# Fitting a helical minibinder to an Rrf2 family regulator

The starting design was a 67-residue minibinder that lay with three helices against its target, a bacterial transcriptional regulator of the Rrf2 family. All structures and binding outcomes described here came from computer models and were not measured.

Target sequence: MKVLNKETDYAVRALISLGMKPDGWVSAKVISGEQAIPYQFLRRILQELIRSGLVESKEGAGGGVRLGKNPAEIGVAEVIEIFQGKVQISECMFRKQLCSNRANCVLRHEIMRIERMVSSEFAKVTIGKLIDDLKAVEAMKG

Starting binder sequence: SEEARELFDPDSPIPFRERIRIVVFRRVLRQLEREAARGGARARLAFRVFREFFEDFVAAVDPRFHQ

The binder's first helix rested near target residues L130, D133 and L134. Its second ran along the target from V12 past F122, V118 and M117 to R113, and its third lay by target M93, E110 and I114. Each mutant was made from the baseline, meaning the best design so far, and compared with it. Edited positions always belong to the binder.

## The surface around target I114, V118 and F122

The first mutant combined A to R at position 4 with F to D at position 50. It underperformed badly in silico and was dropped. In the baseline, binder A4 in the first helix sat against target D133, while F50 in the third covered target M93, I114 and V118. The mutant could not be placed reliably on the target, so its contacts were unknown. Burying a carboxylate among nonpolar side chains is costly, which made D50 the likelier cause, although R4 could not be cleared.

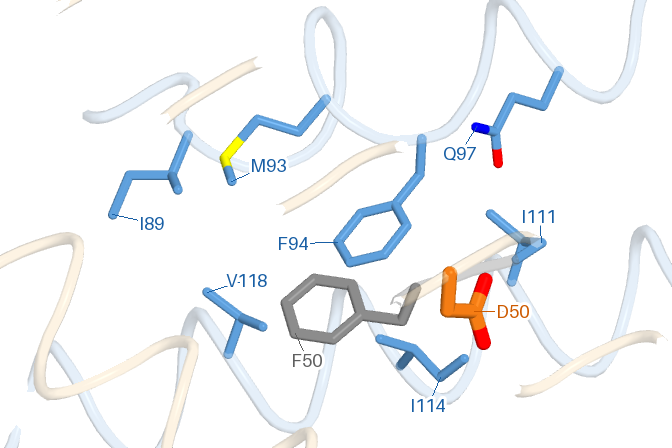
F to D at position 50 near target M93, I114 and V118, with the old side chain gray, the new one orange and target residues blue. Here and below, any dashes link polar atoms that lie close in one sampled model; some don't hold up in repeat predictions, and the text doesn't count them.

The next mutant carried V to M at position 24 and F to Y at position 57. Predicted binding was essentially unchanged, and the baseline stayed. Binder V24, in the second helix, had touched target E121 and F122, and the longer, flexible methionine kept both while reaching target V125. In the third helix, Y57 gave up the phenylalanine's contact with target M1 and only grazed target K2. A small gain may have offset a small loss, or neither may have mattered.

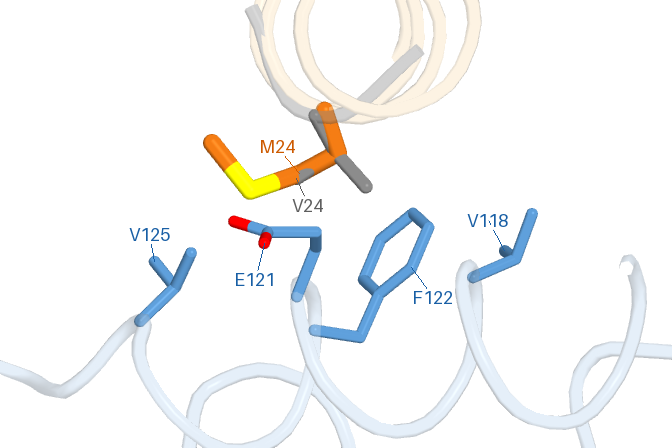
V to M at position 24, beside target E121, F122 and V125.

With V to F at position 24 and R to Q at position 42, predicted binding was sharply reduced, and neither edit was kept. Binder F24 reached target F122 and V125 but lost E121, and the hydrogen bond from binder Q31 to target E121 also disappeared. In the third helix, R42 had lain against target V106 and formed a salt bridge with target E110, whereas neutral Q42 scarcely reached E110. Either the lost charge pair or a rigid ring fitting less easily than methionine could have been responsible.

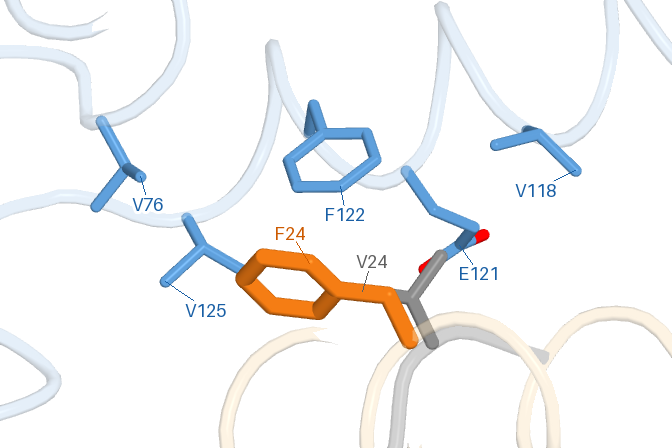
V to F at position 24, with target V118, E121, F122 and V125.

L to F at position 32 was paired with F to G at position 50. This mutant also fell far short of the baseline in silico and was discarded. Binder L32, in the second helix, had packed against target I114 and M117, so both edits affected the cover over target I114. No dependable bound arrangement emerged. Glycine removes the side chain and tends to destabilize helices, and an extra ring at position 32 need not fill the space left by another helix.

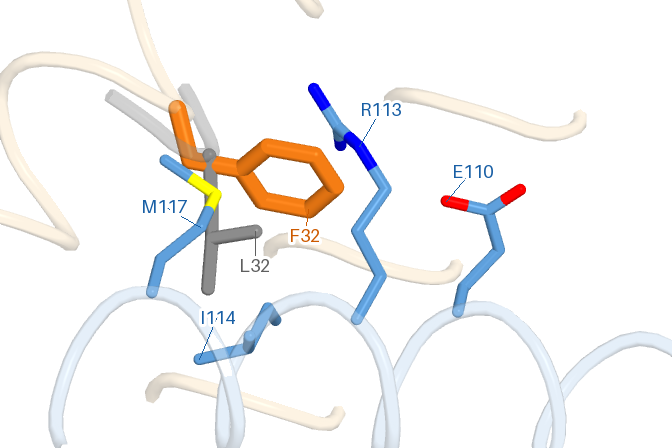
L to F at position 32, facing target R113, I114 and M117.

A to F at position 4, together with F to N at position 25, greatly reduced predicted binding and was not retained. Binder F25 had extended from the second helix onto target I89 and V118, while A4 lay by target D133. The model again failed to settle on a complex. Asparagine is a small, polar substitute for a ring on a hydrophobic surface, though crowding by F4 was another possible cause.

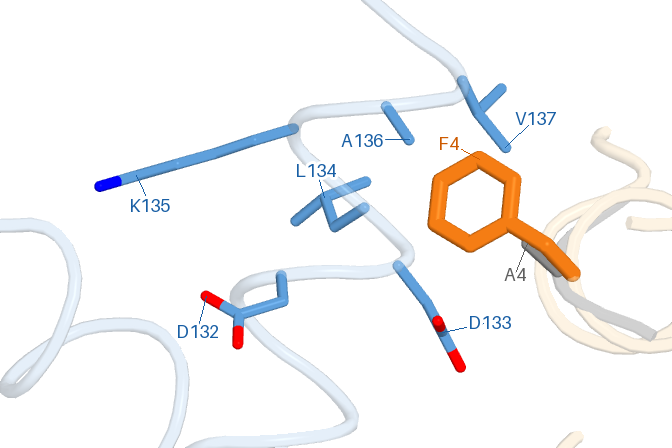
A to F at position 4, laid onto the baseline's pose near target D133, L134 and V137.

## The rim at target Q97, L107 and V137

R to A at position 5 and V to I at position 49 left predicted binding about level, so the baseline stood. Binder R5, in the first helix, had rested on target M140, and alanine only brushed target V137. In the third helix, V49 had been in marginal contact with target L107, whereas isoleucine packed against both L107 and target Q97. The added packing brought no net benefit in this pairing.

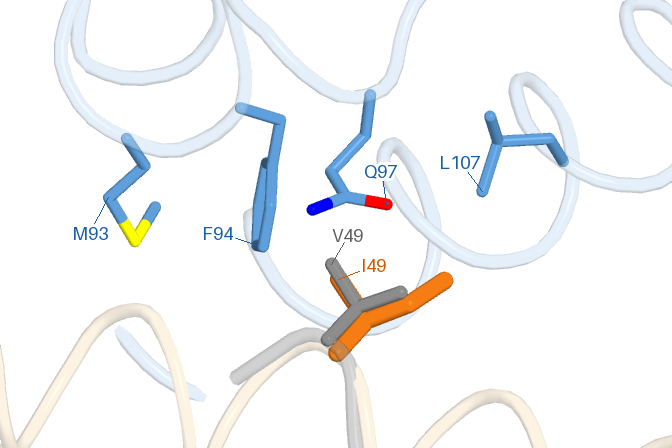
V to I at position 49, near target Q97 and L107.

Another mutant at these sites had R to T at position 5 and V to A at position 49. It outperformed the baseline in silico and replaced it. Binder T5 traded the contact with target M140 for a light touch on target V137, and A49 sat against target Q97 instead of grazing L107. The hydrogen bond between binder Q31 and target E121 was lost. These contacts did not explain the gain. Alanine favors helices more than valine does, which might have helped, but neither edit was tested alone.

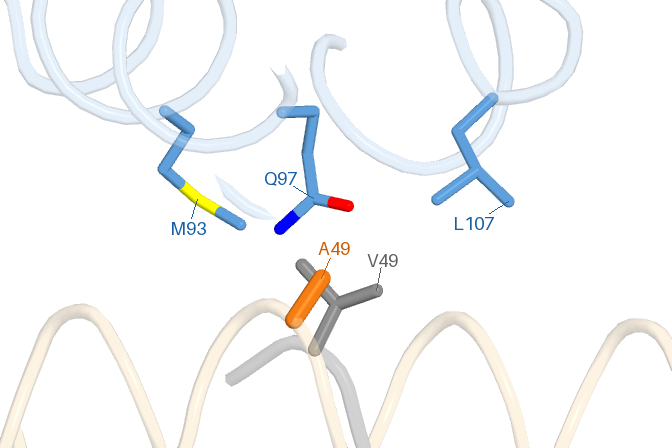
V to A at position 49, with target M93, Q97 and L107.

## The helix bearing target M117 and E121

The new baseline received V to N at position 28 and Q to F at position 31. Predicted binding was heavily reduced, and both edits were abandoned. In the middle of the second helix, binder V28 had nestled among target M117, V118 and E121, with Q31 resting on M117 a turn further along. The mutant had no trustworthy pose. An asparagine enclosed at position 28 would probably struggle to find hydrogen-bond partners, and F31 added bulk beside it.

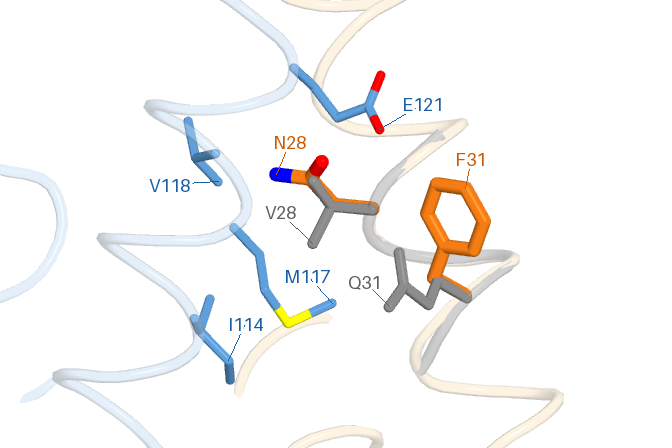
V to N at position 28 and Q to F at position 31, laid onto the baseline's pose by target M117, V118 and E121.

V to N at position 28 was then combined with A to K at position 4. This mutant too underperformed by a wide margin in silico and was set aside. Lysine might in principle have paired with target D133, which alanine had simply touched, but no convincing complex formed. Poor results with different partner edits strengthened the inference that the site by target M117 and V118 needed a nonpolar residue, without proving it.

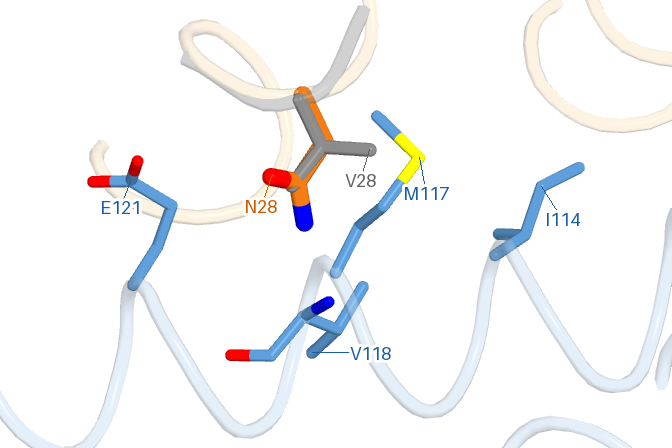
V to N at position 28, overlaid on the baseline's pose among target I114, M117, V118 and E121.

The following mutant, L to E at position 32 with F to M at position 50, showed much reduced predicted binding and was rejected. Binder E32 still touched target I114 and M117 and added a salt bridge to target R113. Binder M50 contacted target I111 and I114, leaving M93 and V118.

The whole pose also shifted. Binder F16 met target D9 and binder F53 met target Q97, but binder R21, F25 and R27 lost their packing on target F122, I89 and E121, respectively. The new salt bridge evidently did not make up for the disturbed fit. Every replacement of F50 had now fared poorly, although each had come with another edit.

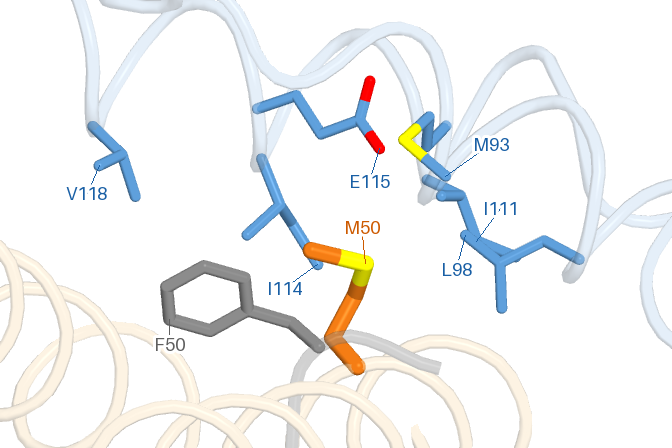
F to M at position 50, amid target M93, I111, I114 and V118.

R to W at position 27 and A to V at position 46 produced a mutant that underperformed severely in silico, leaving the baseline in place. Binder R27, in the second helix, had formed a salt bridge with target E121 despite lying near the positive target K129. Tryptophan kept only the packing on E121. In the third helix, V46 touched target E110 as alanine had.

Binder V24 gained target V118, but binder F50 lost it, and binder V28 lost target E121. The bulkier side chains may have pushed the central residues out of position, with the missing salt bridge a possible further cost.

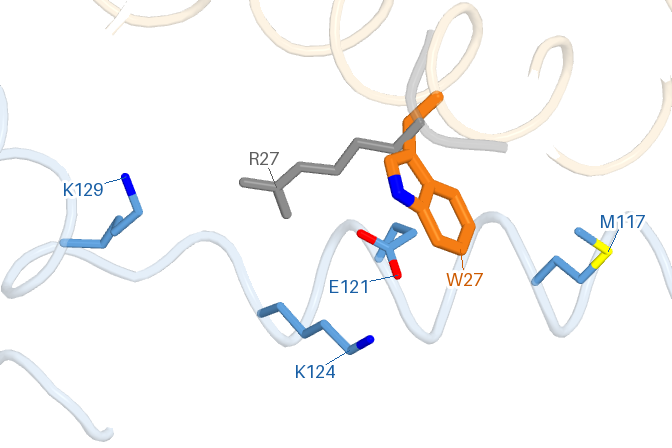
R to W at position 27, near target E121, K124 and K129.

For Q to L at position 31 with L to I at position 32, predicted binding was effectively unchanged, and the edits were not adopted. Binder L31 still lay on target M117, and I32 still covered target I114 and M117. Packing of binder I20 on target V76 and of binder R27 on target E121 lapsed. Keeping position 32 aliphatic and the same size apparently preserved what mattered there.

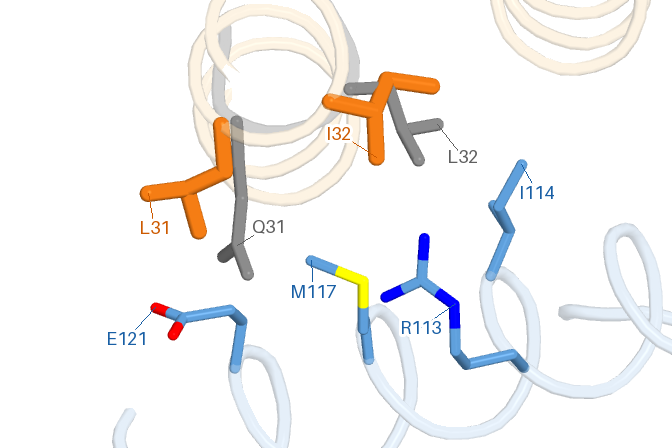
Q to L at position 31 and L to I at position 32, against target I114 and M117.

Q to E at position 31 and E to Q at position 35 moved a negative charge one turn along the second helix. The mutant roughly matched the baseline in silico and did not replace it. Binder E31 kept the contact with target M117, while Q35 made a hydrogen bond to target R113 in place of the salt bridge. Binder F8 picked up target I16, and binder F16 lost target L130. A neutral polar partner seemed adequate for target R113 in this combination.

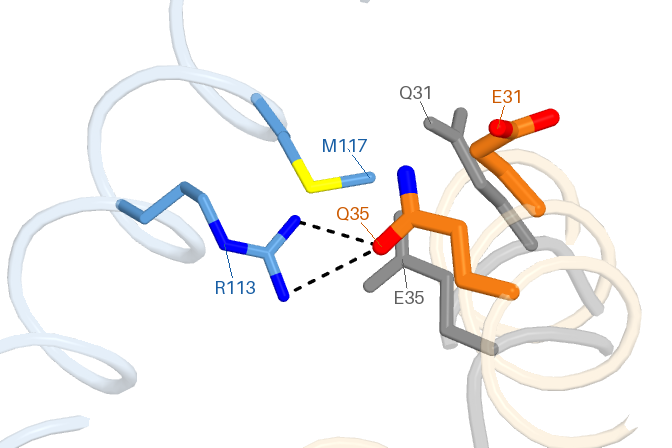
Q to E at position 31 and E to Q at position 35, beside target M117 and R113.

## Around target D9 and D133

At the start of the second helix, R to L at position 17 was combined with E to K at position 18. Predicted binding was improved, and this mutant became the baseline. In the preceding baseline, binder R17 had touched target L4, N5 and D9, forming a salt bridge with D9, and E18 had hydrogen-bonded to the backbone of target L4. Now L17 packed on target T8 and D9, K18 had no persistent partner, and binder A49 gained target L98.

Exposed polar interactions compete with water and can be worth little, so compact nonpolar packing may have suited this site better. The share due to each edit remained unknown.

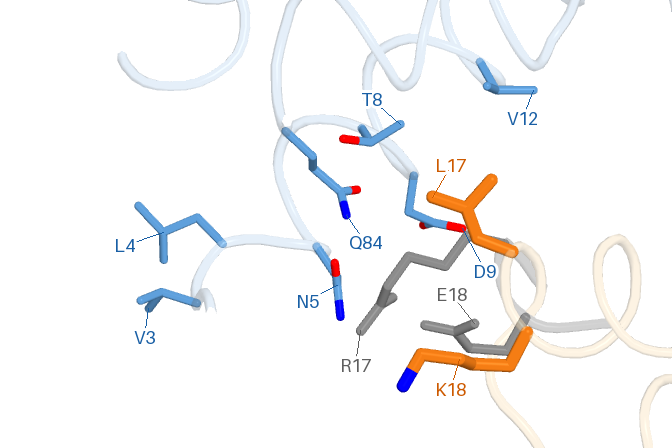
R to L at position 17 and E to K at position 18, near target L4, N5, T8 and D9.

A to N at position 4 with T to I at position 5 made no clear difference to predicted binding and was not carried forward. Binder N4 touched target D133 as alanine had, and I5, like threonine, only skimmed target V137 and M140. Farther away, binder F16 and L17 gained backbone hydrogen bonds to target D9, while binder R27 lost its packing and salt bridge with target E121. Position 4 therefore did not strictly require alanine, and that salt bridge appeared dispensable here.

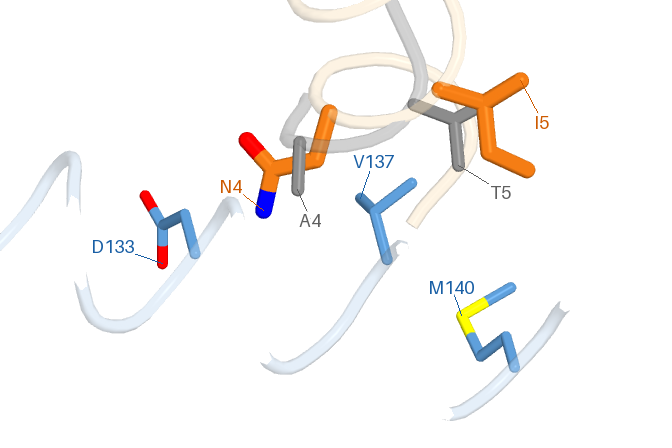
A to N at position 4 and T to I at position 5, by target D133, V137 and M140.

The mutant with F to L at position 16 and L to I at position 17 outperformed the baseline in silico, and both edits were kept. Binder L16 gave up the ring's contact with target L130. Binder I17 retained target T8 and D9 and also reached target I80, although binder A49 lost target L98.

The backbone at both edited positions hydrogen-bonded to target D9, as befits a carboxylate near the free NH groups at the start of a helix. Similar bonds had appeared in the previous mutant without a net gain, so the new hydrophobic contact or a better overall fit may also have contributed.

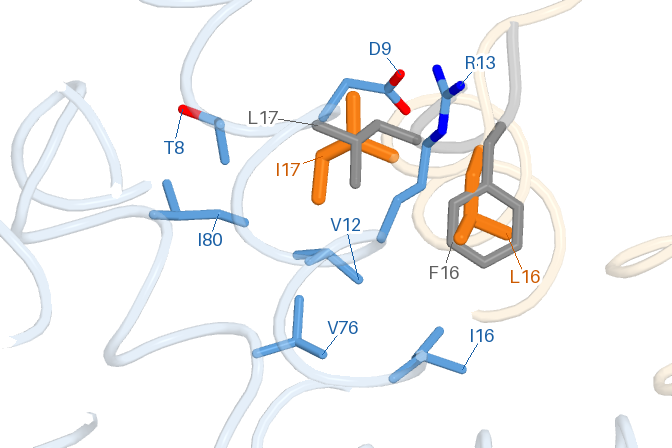
F to L at position 16 and L to I at position 17, with target T8, D9, V12 and I80.

## The loop at target I89 and its surroundings

F to L at position 25 and E to D at position 52 left predicted binding much the same, and the baseline was retained. Binder L25 held on to target V118 but no longer reached target I89. In the third helix, E52 had grazed target K96 and Q97, and the shorter D52 grazed only Q97. Compared with the earlier asparagine mutant, this suggested that hydrophobic character mattered more at position 25 than the ring itself.

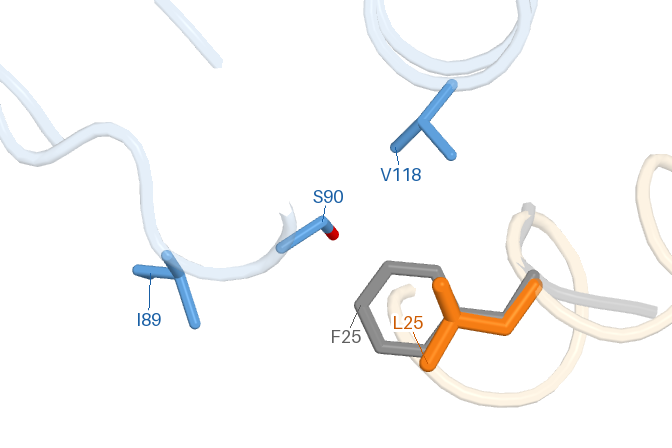
F to L at position 25, near target I89, S90 and V118.

## What the target favors in a binder

The best design differed from the start by R to T at position 5, F to L at position 16, R to I at position 17, E to K at position 18 and V to A at position 49. Its interface was modelled with confidence, and it far outperformed the starting design in silico.

Final binder sequence: SEEATELFDPDSPIPLIKRIRIVVFRRVLRQLEREAARGGARARLAFRAFREFFEDFVAAVDPRFHQ

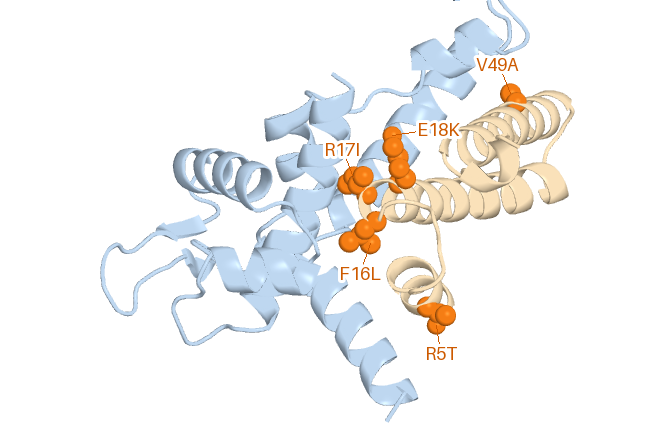
The final complex, with the target pale blue, the binder pale orange and the side chains that differ from the start as orange spheres.

The predictions favored continuous nonpolar cover over target I89, M93, I114, M117, V118 and F122. The binder supplied it with phenylalanine at position 50, valine at 28, phenylalanine or leucine at 25, leucine or isoleucine at 32, and valine or methionine at 24. Binder F8, I20 and F53 extended the packing but were never varied. Near target T8, D9 and I80, the models preferred aliphatic residues at positions 16 and 17, with the backbone available to target D9.

Positions 5, 31 and 35 were more permissive, and alanine at 49 accompanied a predicted gain. Binder R42 opposite target E110 and R27 opposite target E121 seemed worth keeping, although neither was shown to be essential. As far as paired edits could show, the predictions disfavored replacing F50, putting polar or charged groups at 25, 28 or 32, and adding aromatic bulk at 24, 27 or 32.